Design review of a minibinder against bacterial elongation factor G

This site on bacterial elongation factor G poses a problem of fit. Aromatic and aliphatic side chains are spread over helices, strands and loops, among backbone groups that must trade water for a new partner when buried. A helical minibinder of 93 residues had to cover this uneven surface. All structures and binding outcomes described here were computed, not measured.

Target sequence: MLESEADACLLEPVMKVEVVTPESCMGDVMGDLNRRRGVVLGMDDIPSGKVIRAEVPLGEMFGYATDVRSLSQGRASYAMEFEKYAEAPSSVADAIINKEY

Starting binder sequence: SIERQGLKVLFAVIKRPENREELERIFEQDGISPESRRRFNDFIDAVLRGEEVTEAEIREMLRTVRGMLERTSNRTARAVYRWIIDSLEELLQ

This is the structural model for those sequences.
């Protein structure tokens, strides 16, 4: 009963992240988003480069301003805002259940 | 509740070493007092241990996090603090 109520779904806040980057930096930006458990939803071409849209768990965004600046030599910008709760992956849920944090 | 579960997940992720290290750098940059840092961390630990937190403890955490939000320009920290504030306010309803 209690586990069922608490374990219906371990949820985490997920952010909608938009990154504007020169095309030359796109691969590194995409790779970093993937390492942060980001799911790339789409990309658009613009005259100055690319707009990458992704969903990234809020807790994976620590250090992003520094890292995206480094990856893009200061030429990328980004915005993020809360989008939704999503089920936490099993590795995160297992850590909480096993108190390994 | 959904708010409590989301808080537990976020708090667990915050406790990861790399995130703790980054958050401590943010605290230092923002001039967050040692007492506020202790209150923040103690509340997180209490929730993660499954301890029942009182309304008074929630209100103290709100005061602490609101103060930290006012001091920081770090986008991730701002999002984290606002999310914590919103979640705690929901718990008080």
């Amino acid at each position: 009963m209690l586990e069922s109520e608490a374990d219906a779904c371990l949820l985490e806040p997920v952010m909608k992240v938009e990154v504007v980057t020169p095309e030359s930096c796109m691969g590194d930006v995409m790779g970093d988003l993937n390492r942060r458990r980001g799911v790339v939803l789409g990309m658009d071409d613009i005259p100055s480069g690319k707009v990458i849209r992704a969903e990234v768990p809020l807790g994976e965004m620590f250090g992003y301003a520094t890292d995206v600046r480094s990856l893009s030599q200061g030429r990328a910008s980004y915005a993020m805002e809360f989008e939704k709760y999503a089920e936490a992956p099993s590795s995160v849920a297992d850590a909480i259940i096993n108190k390994e944090y | 509740s959904i708010e409590r579960q989301g808080l537990k997940v976020l708090f667990a992720v915050i406790k990861r070493p790399e995130n703790r290290e980054e958050l401590e750098r943010i605290f230092e940059q923002d001039g967050i007092s040692p007492e506020s840092r202790r209150r923040f961390n103690d509340f997180i630990d209490a929730v993660l241990r499954g301890e029942e937190v009182t309304e008074a403890e929630i209100r103290e955490m709100l005061r602490t996090v609101r103060g930290m939000l006012e001091r920081t320009s770090n986008r991730t920290a701002r999002a984290v603090y606002r999310w914590i504030i919103d979640s705690l306010e929901e718990l008080l309803q």

In the starting model, the binder's helix 1 ran past target Leu11, Leu58 and Ile96, and helix 2 met target Phe62. Helix 5 reached from target Tyr78 to a cluster of Pro13, Leu58, Phe82 and Tyr85. Each design was made from, and compared with, the best one so far, called the baseline.

The first design changed binder Leu23 to Met and Thr76 to Leu, and predicted affinity increased. Met23, in helix 2, kept the contact with target Phe62. Leu76, in helix 5, gave up threonine's hydrogen bond to the backbone of target Met61 but reached Met80 as well as Met61 and Phe62. Binder Glu22 gained a hydrogen bond to the backbone of target Gly63, while binder Arg16 lost its salt bridge to target Glu60. Wider nonpolar contact may have outweighed the losses, though neither change could be credited alone. Both entered the baseline.

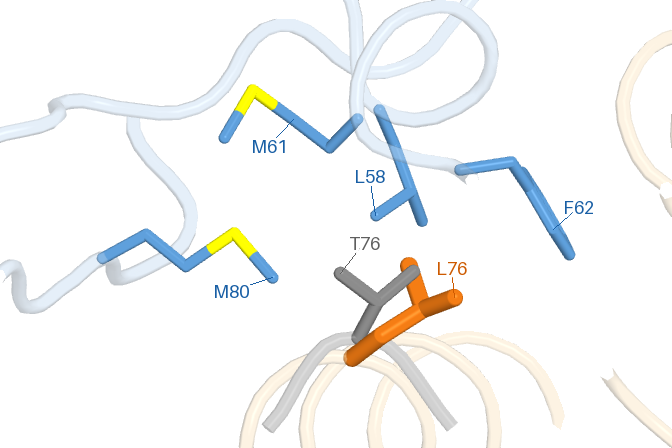
Binder Thr76 to Leu, with the old side chain in gray, the new one in orange, and target Leu58, Met61, Phe62 and Met80 in blue. Dashes in these pictures mark polar contacts in a single prediction; the text counts only contacts that most of the models share.

Changing binder Val80 to Phe decreased predicted affinity sharply. The valine, in helix 5, had rested against target Leu58, which the larger ring only grazed. The space probably could not take a ring in a useful orientation, and valine stayed.

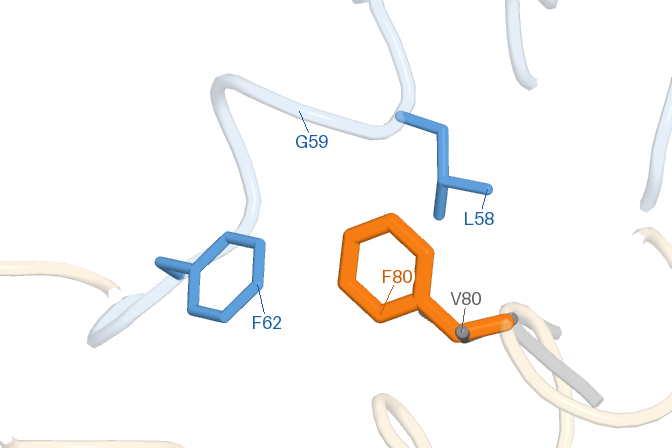
Binder Val80 to Phe, with target Leu58, Gly59 and Phe62.

A design with binder Glu22 to Asp and Arg75 to Asn came out behind in the prediction. Asp22 kept the hydrogen bond to target Gly63 but, being one carbon shorter, no longer lay against Phe62. Asn75 preserved both the packing and the backbone hydrogen bond that arginine made with target Tyr78. The lost ring contact was a plausible cause, but the two changes were not separated, and neither was kept.

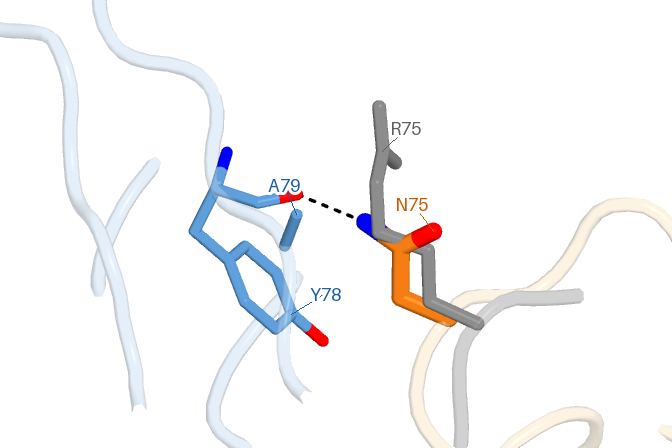
Binder Arg75 to Asn, with target Tyr78 and Ala79.

With binder Met23 changed to Arg, the design fell far behind in the prediction. Methionine had lain against target Phe62, whereas arginine found no stable partner on the target. Its charged end likely favored water over this nonpolar patch.

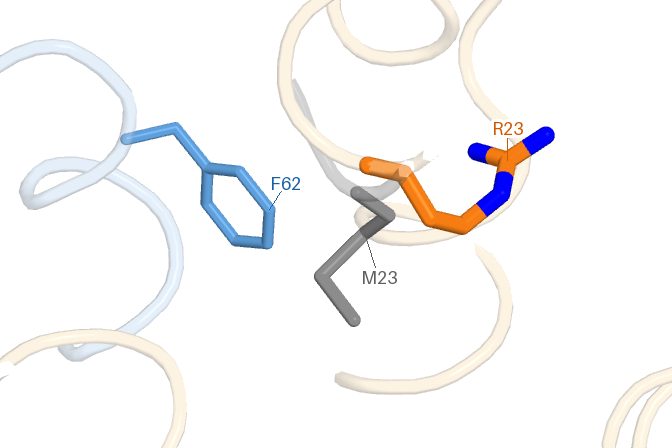
Binder Met23 to Arg, with target Phe62.

Predicted affinity decreased greatly when binder Glu22 to Tyr was paired with Leu48 to Ala. Tyr22 still met target Phe62 but lost the hydrogen bond to Gly63. In helix 3, Ala48 lost the faint contact that leucine had with target Tyr101. Either loss could have mattered, and the baseline stood.

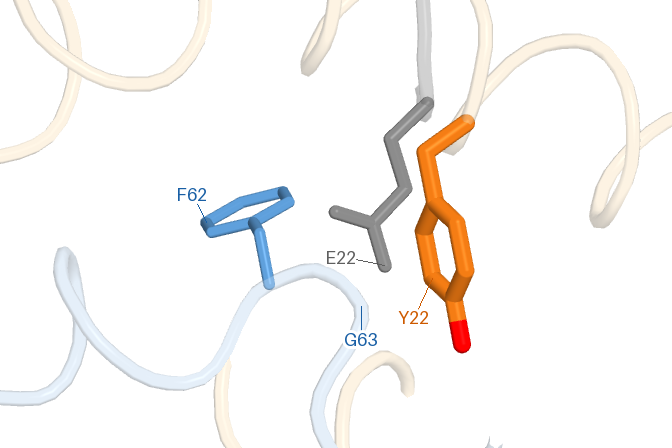
Binder Glu22 to Tyr, with target Phe62 and Gly63.

Binder Met23 to Tyr came out behind in the prediction. Two aromatic rings can pack well together, but this tyrosine failed to hold methionine's contact with target Phe62. Since leucine had also made that contact and arginine had not, the position seemed to suit an aliphatic, uncharged side chain.

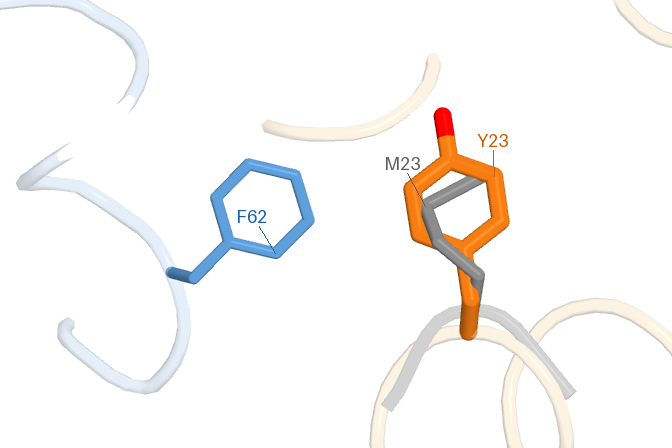
Binder Met23 to Tyr, with target Phe62.

The change of binder Glu22 to Gln decreased predicted affinity. Glutamine lay against target Phe62 and hydrogen-bonded to the Gly63 backbone just as glutamate had, so the contacts did not explain the result. The negative charge may have contributed in some other way, and glutamate was retained.

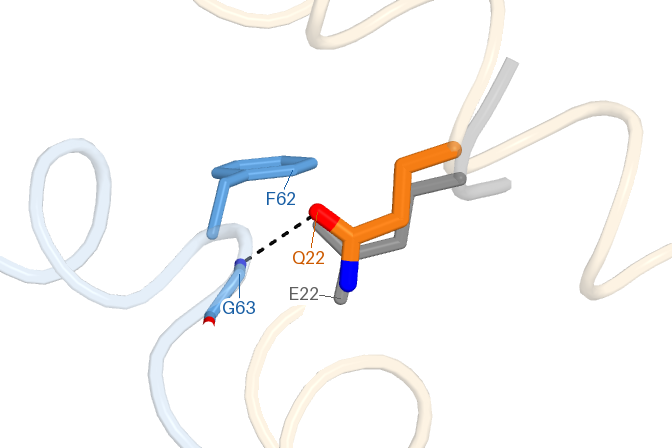
Binder Glu22 to Gln, with target Phe62 and Gly63.

Changing binder Met23 back to Leu, along with Leu76 to Val, put the design behind in the prediction. Leu23 still met target Phe62, but the shorter Val76 lost Met80 while keeping Met61 and Phe62. Binder Val13 also lost target Phe62, and binder Glu22 lost its hydrogen bond. Binder Arg16 regained its salt bridge but sat near the like charge of target Arg37. The result was consistent with a benefit from reaching Met80, without isolating it.

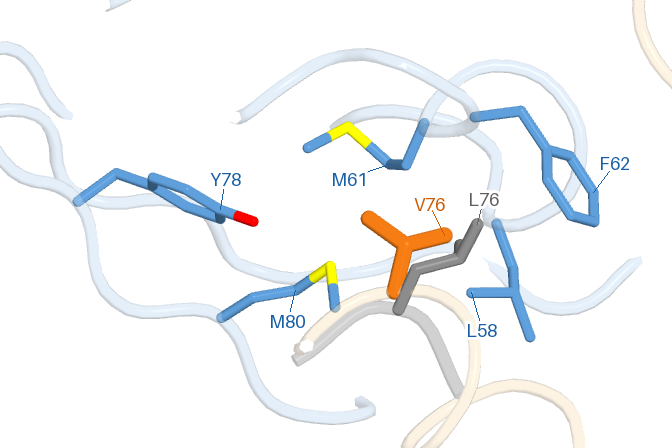
Binder Leu76 to Val, with target Leu58, Met61, Phe62, Tyr78 and Met80.

Binder Arg75 to Ile came out ahead in the prediction. At this helix 5 position, isoleucine gave up the hydrogen bond to the backbone of target Tyr78, stayed against that residue and added Met80. Covering the methionine was apparently worth more than a hydrogen bond that water could also supply. Ile75 joined the baseline.

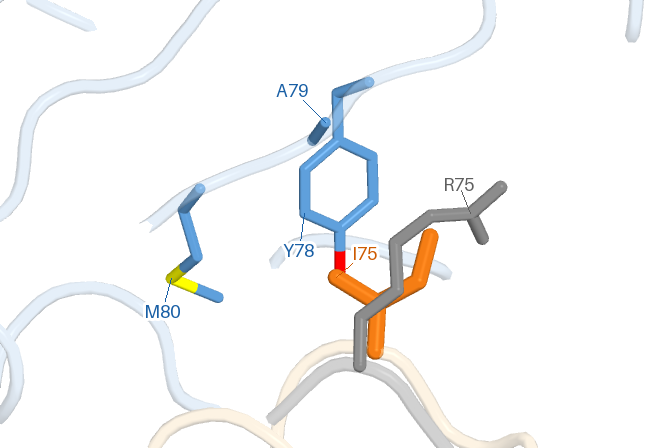
Binder Arg75 to Ile, with target Tyr78, Ala79 and Met80.

Changing binder Trp83 to Tyr increased predicted affinity greatly. The smaller ring, farther along helix 5, kept tryptophan's contacts with target Pro13, Leu58, Phe82 and Tyr85 and added a hydrogen bond to Tyr85. Elsewhere, binder Leu10 gained target Phe62 and binder Val80 lost target Leu58. Tyrosine probably suited this cluster because it offered a polar partner while preserving the aromatic packing. It was carried forward.

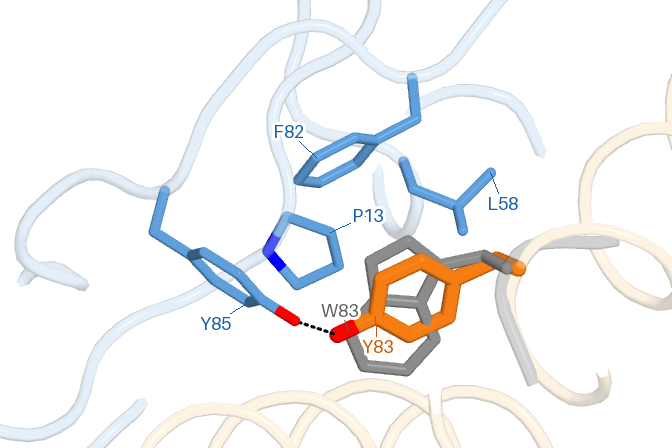
Binder Trp83 to Tyr, with target Pro13, Leu58, Phe82 and Tyr85.

A design combining binder Ile2 to Pro with Ser87 to Ala came out ahead in the prediction. Pro2 kept target Tyr85 but let go of Leu11, and Ala87 lost serine's slight contact with Tyr85. Meanwhile binder Gln5 settled against target Leu11, and binder Val80 against target Phe62. The changed residues' own contacts did not explain the gain. Proline is often tolerated at the start of a helix and alanine favors helices, so the effect may have been structural. Both changes were kept.

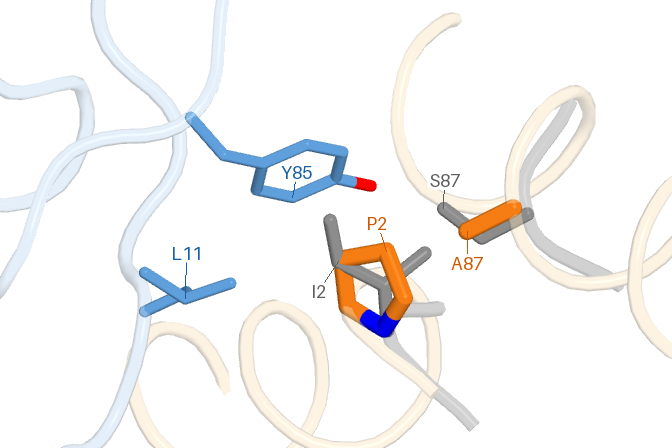
Binder Ile2 to Pro and Ser87 to Ala, with target Leu11 and Tyr85.

Predicted affinity decreased steeply with binder Gly6 to Ala. The glycine, in helix 1, had only brushed target Leu11, Pro13 and Tyr85. Alanine pressed on Glu12 and Tyr85, but binder Gln5 lost its packing and backbone hydrogen bond with target Leu11, and binder Leu10 lost target Phe62. Even a methyl group seemed enough to disturb the seating of the helix, and glycine remained.

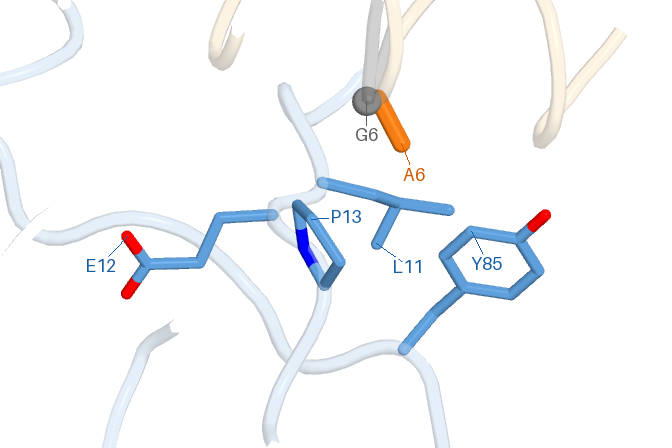
Binder Gly6 to Ala, with target Leu11, Glu12, Pro13 and Tyr85.

Binder Pro2 to Ile together with Glu22 to Asn came out far behind in the prediction. Ile2 recovered target Leu11 as binder Gln5 stopped packing there. Asn22 lost the hydrogen bond and only skimmed target Phe62 and Gly63, and binder Val80 also left Phe62. As with aspartate, position 22 may have been too short, though the loss of proline could have shared the blame.

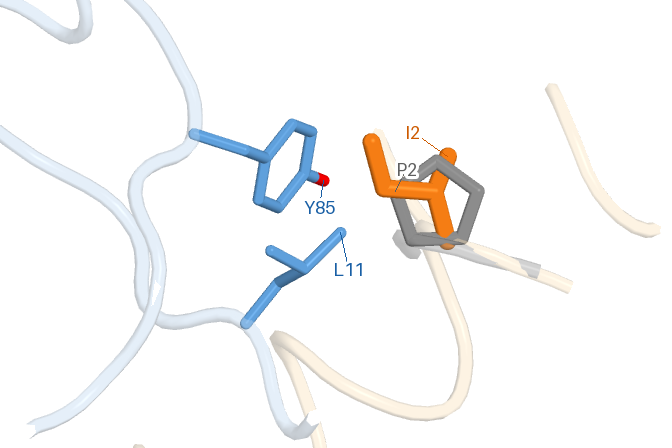
Binder Pro2 to Ile, with target Leu11 and Tyr85.

Changing binder Ala79 to Val and Tyr83 to Met brought a large decrease in predicted affinity. Val79, in helix 5, added target Met15 and Glu81 to alanine's contact with Met80. Met83 kept only Phe82 of the target cluster and lost the hydrogen bond to Tyr85. The binder shifted on the target, and its Pro2 and Gln5 lost contacts. Removing the ring and crowding position 79 were both possible causes.

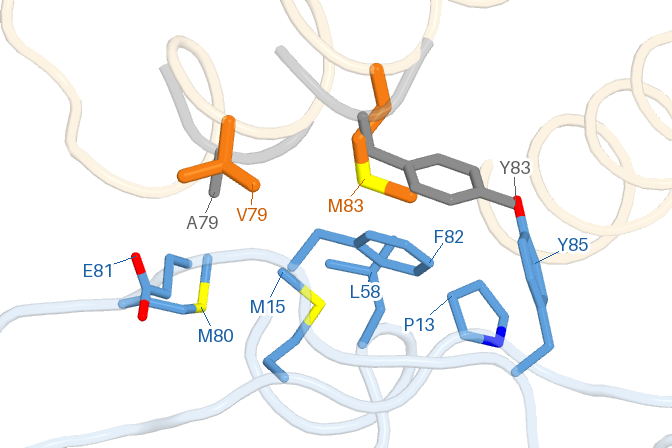
Binder Tyr83 to Met and Ala79 to Val, with target Pro13, Met15, Leu58, Met80, Glu81, Phe82 and Tyr85.

With binder Glu22 to Tyr and Ala79 to Val, the design came out far behind in the prediction. Tyr22 made only glancing contact with target Phe62 and Gly63, without the hydrogen bond. Val79 again reached target Met15, but binder Ile75 lost target Met80 and binder Val80 lost target Phe62. Valine may have gained contact at its neighbors' expense, although neither change was ever tested alone.

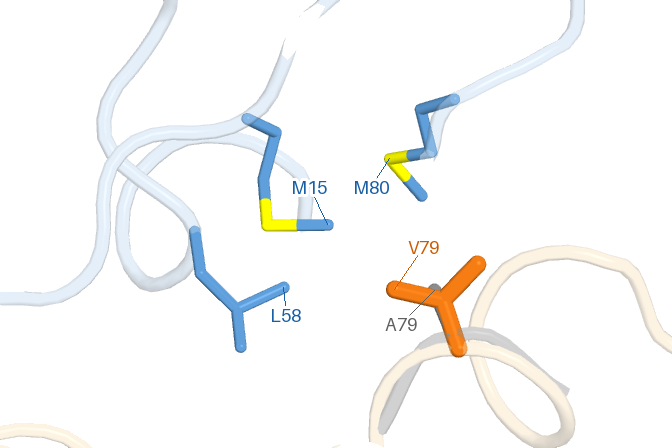
Binder Ala79 to Val, with target Met15, Leu58 and Met80.

Binder Ala12 to Gly left predicted affinity about the same. The alanine, in helix 1, had rested on target Ile96 and Tyr101, which glycine scarcely reached. Binder Val9 also lost target Ile96, and binder Ile75 lost target Met80. The contacts did not explain why these losses cost so little, and the baseline kept alanine.

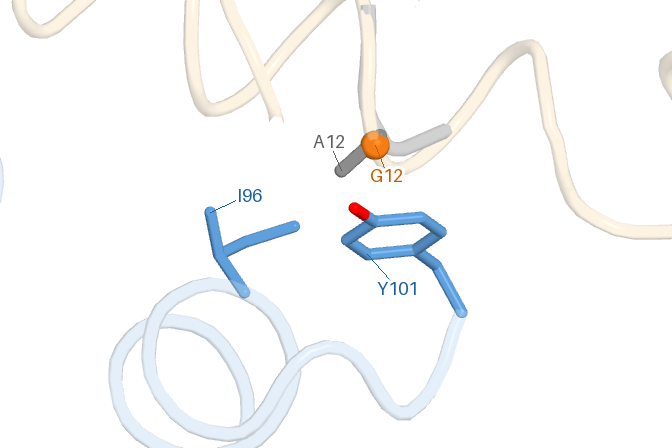
Binder Ala12 to Gly, with target Ile96 and Tyr101.

The best design overall was the eleventh, carrying Ile2 to Pro, Leu23 to Met, Arg75 to Ile, Thr76 to Leu, Trp83 to Tyr and Ser87 to Ala. It came out far ahead of the start in the prediction, and its interface was modelled with confidence.

Final binder sequence: SPERQGLKVLFAVIKRPENREEMERIFEQDGISPESRRRFNDFIDAVLRGEEVTEAEIREMLRTVRGMLERTSNILARAVYRYIIDALEELLQ

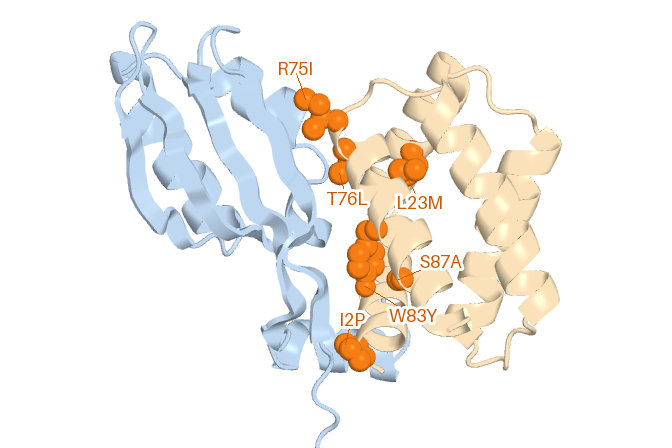
The whole final complex, with the target in pale blue, the binder in pale orange and the side chains that differ from the start as orange spheres.

The predictions favored a mostly nonpolar interface with a few well-placed hydrogen bonds. The clearest preferences were for binder Tyr83, set among target Pro13, Leu58, Phe82 and Tyr85, and for binder Ile75, against target Tyr78 and Met80. Around target Phe62, they favored methionine over arginine or tyrosine at binder position 23, and glutamate at 22, long enough to meet both the ring and the Gly63 backbone. Binder Leu10, Val13, Ile14 and Leu76 added aliphatic cover there, though Leu76, like Pro2 and Ala87, was supported only by paired changes. The predictions disfavored replacing binder Glu22, even with glutamine, and adding bulk where the binder already lay close: at Gly6, at Val80 and, less certainly, at Ala79.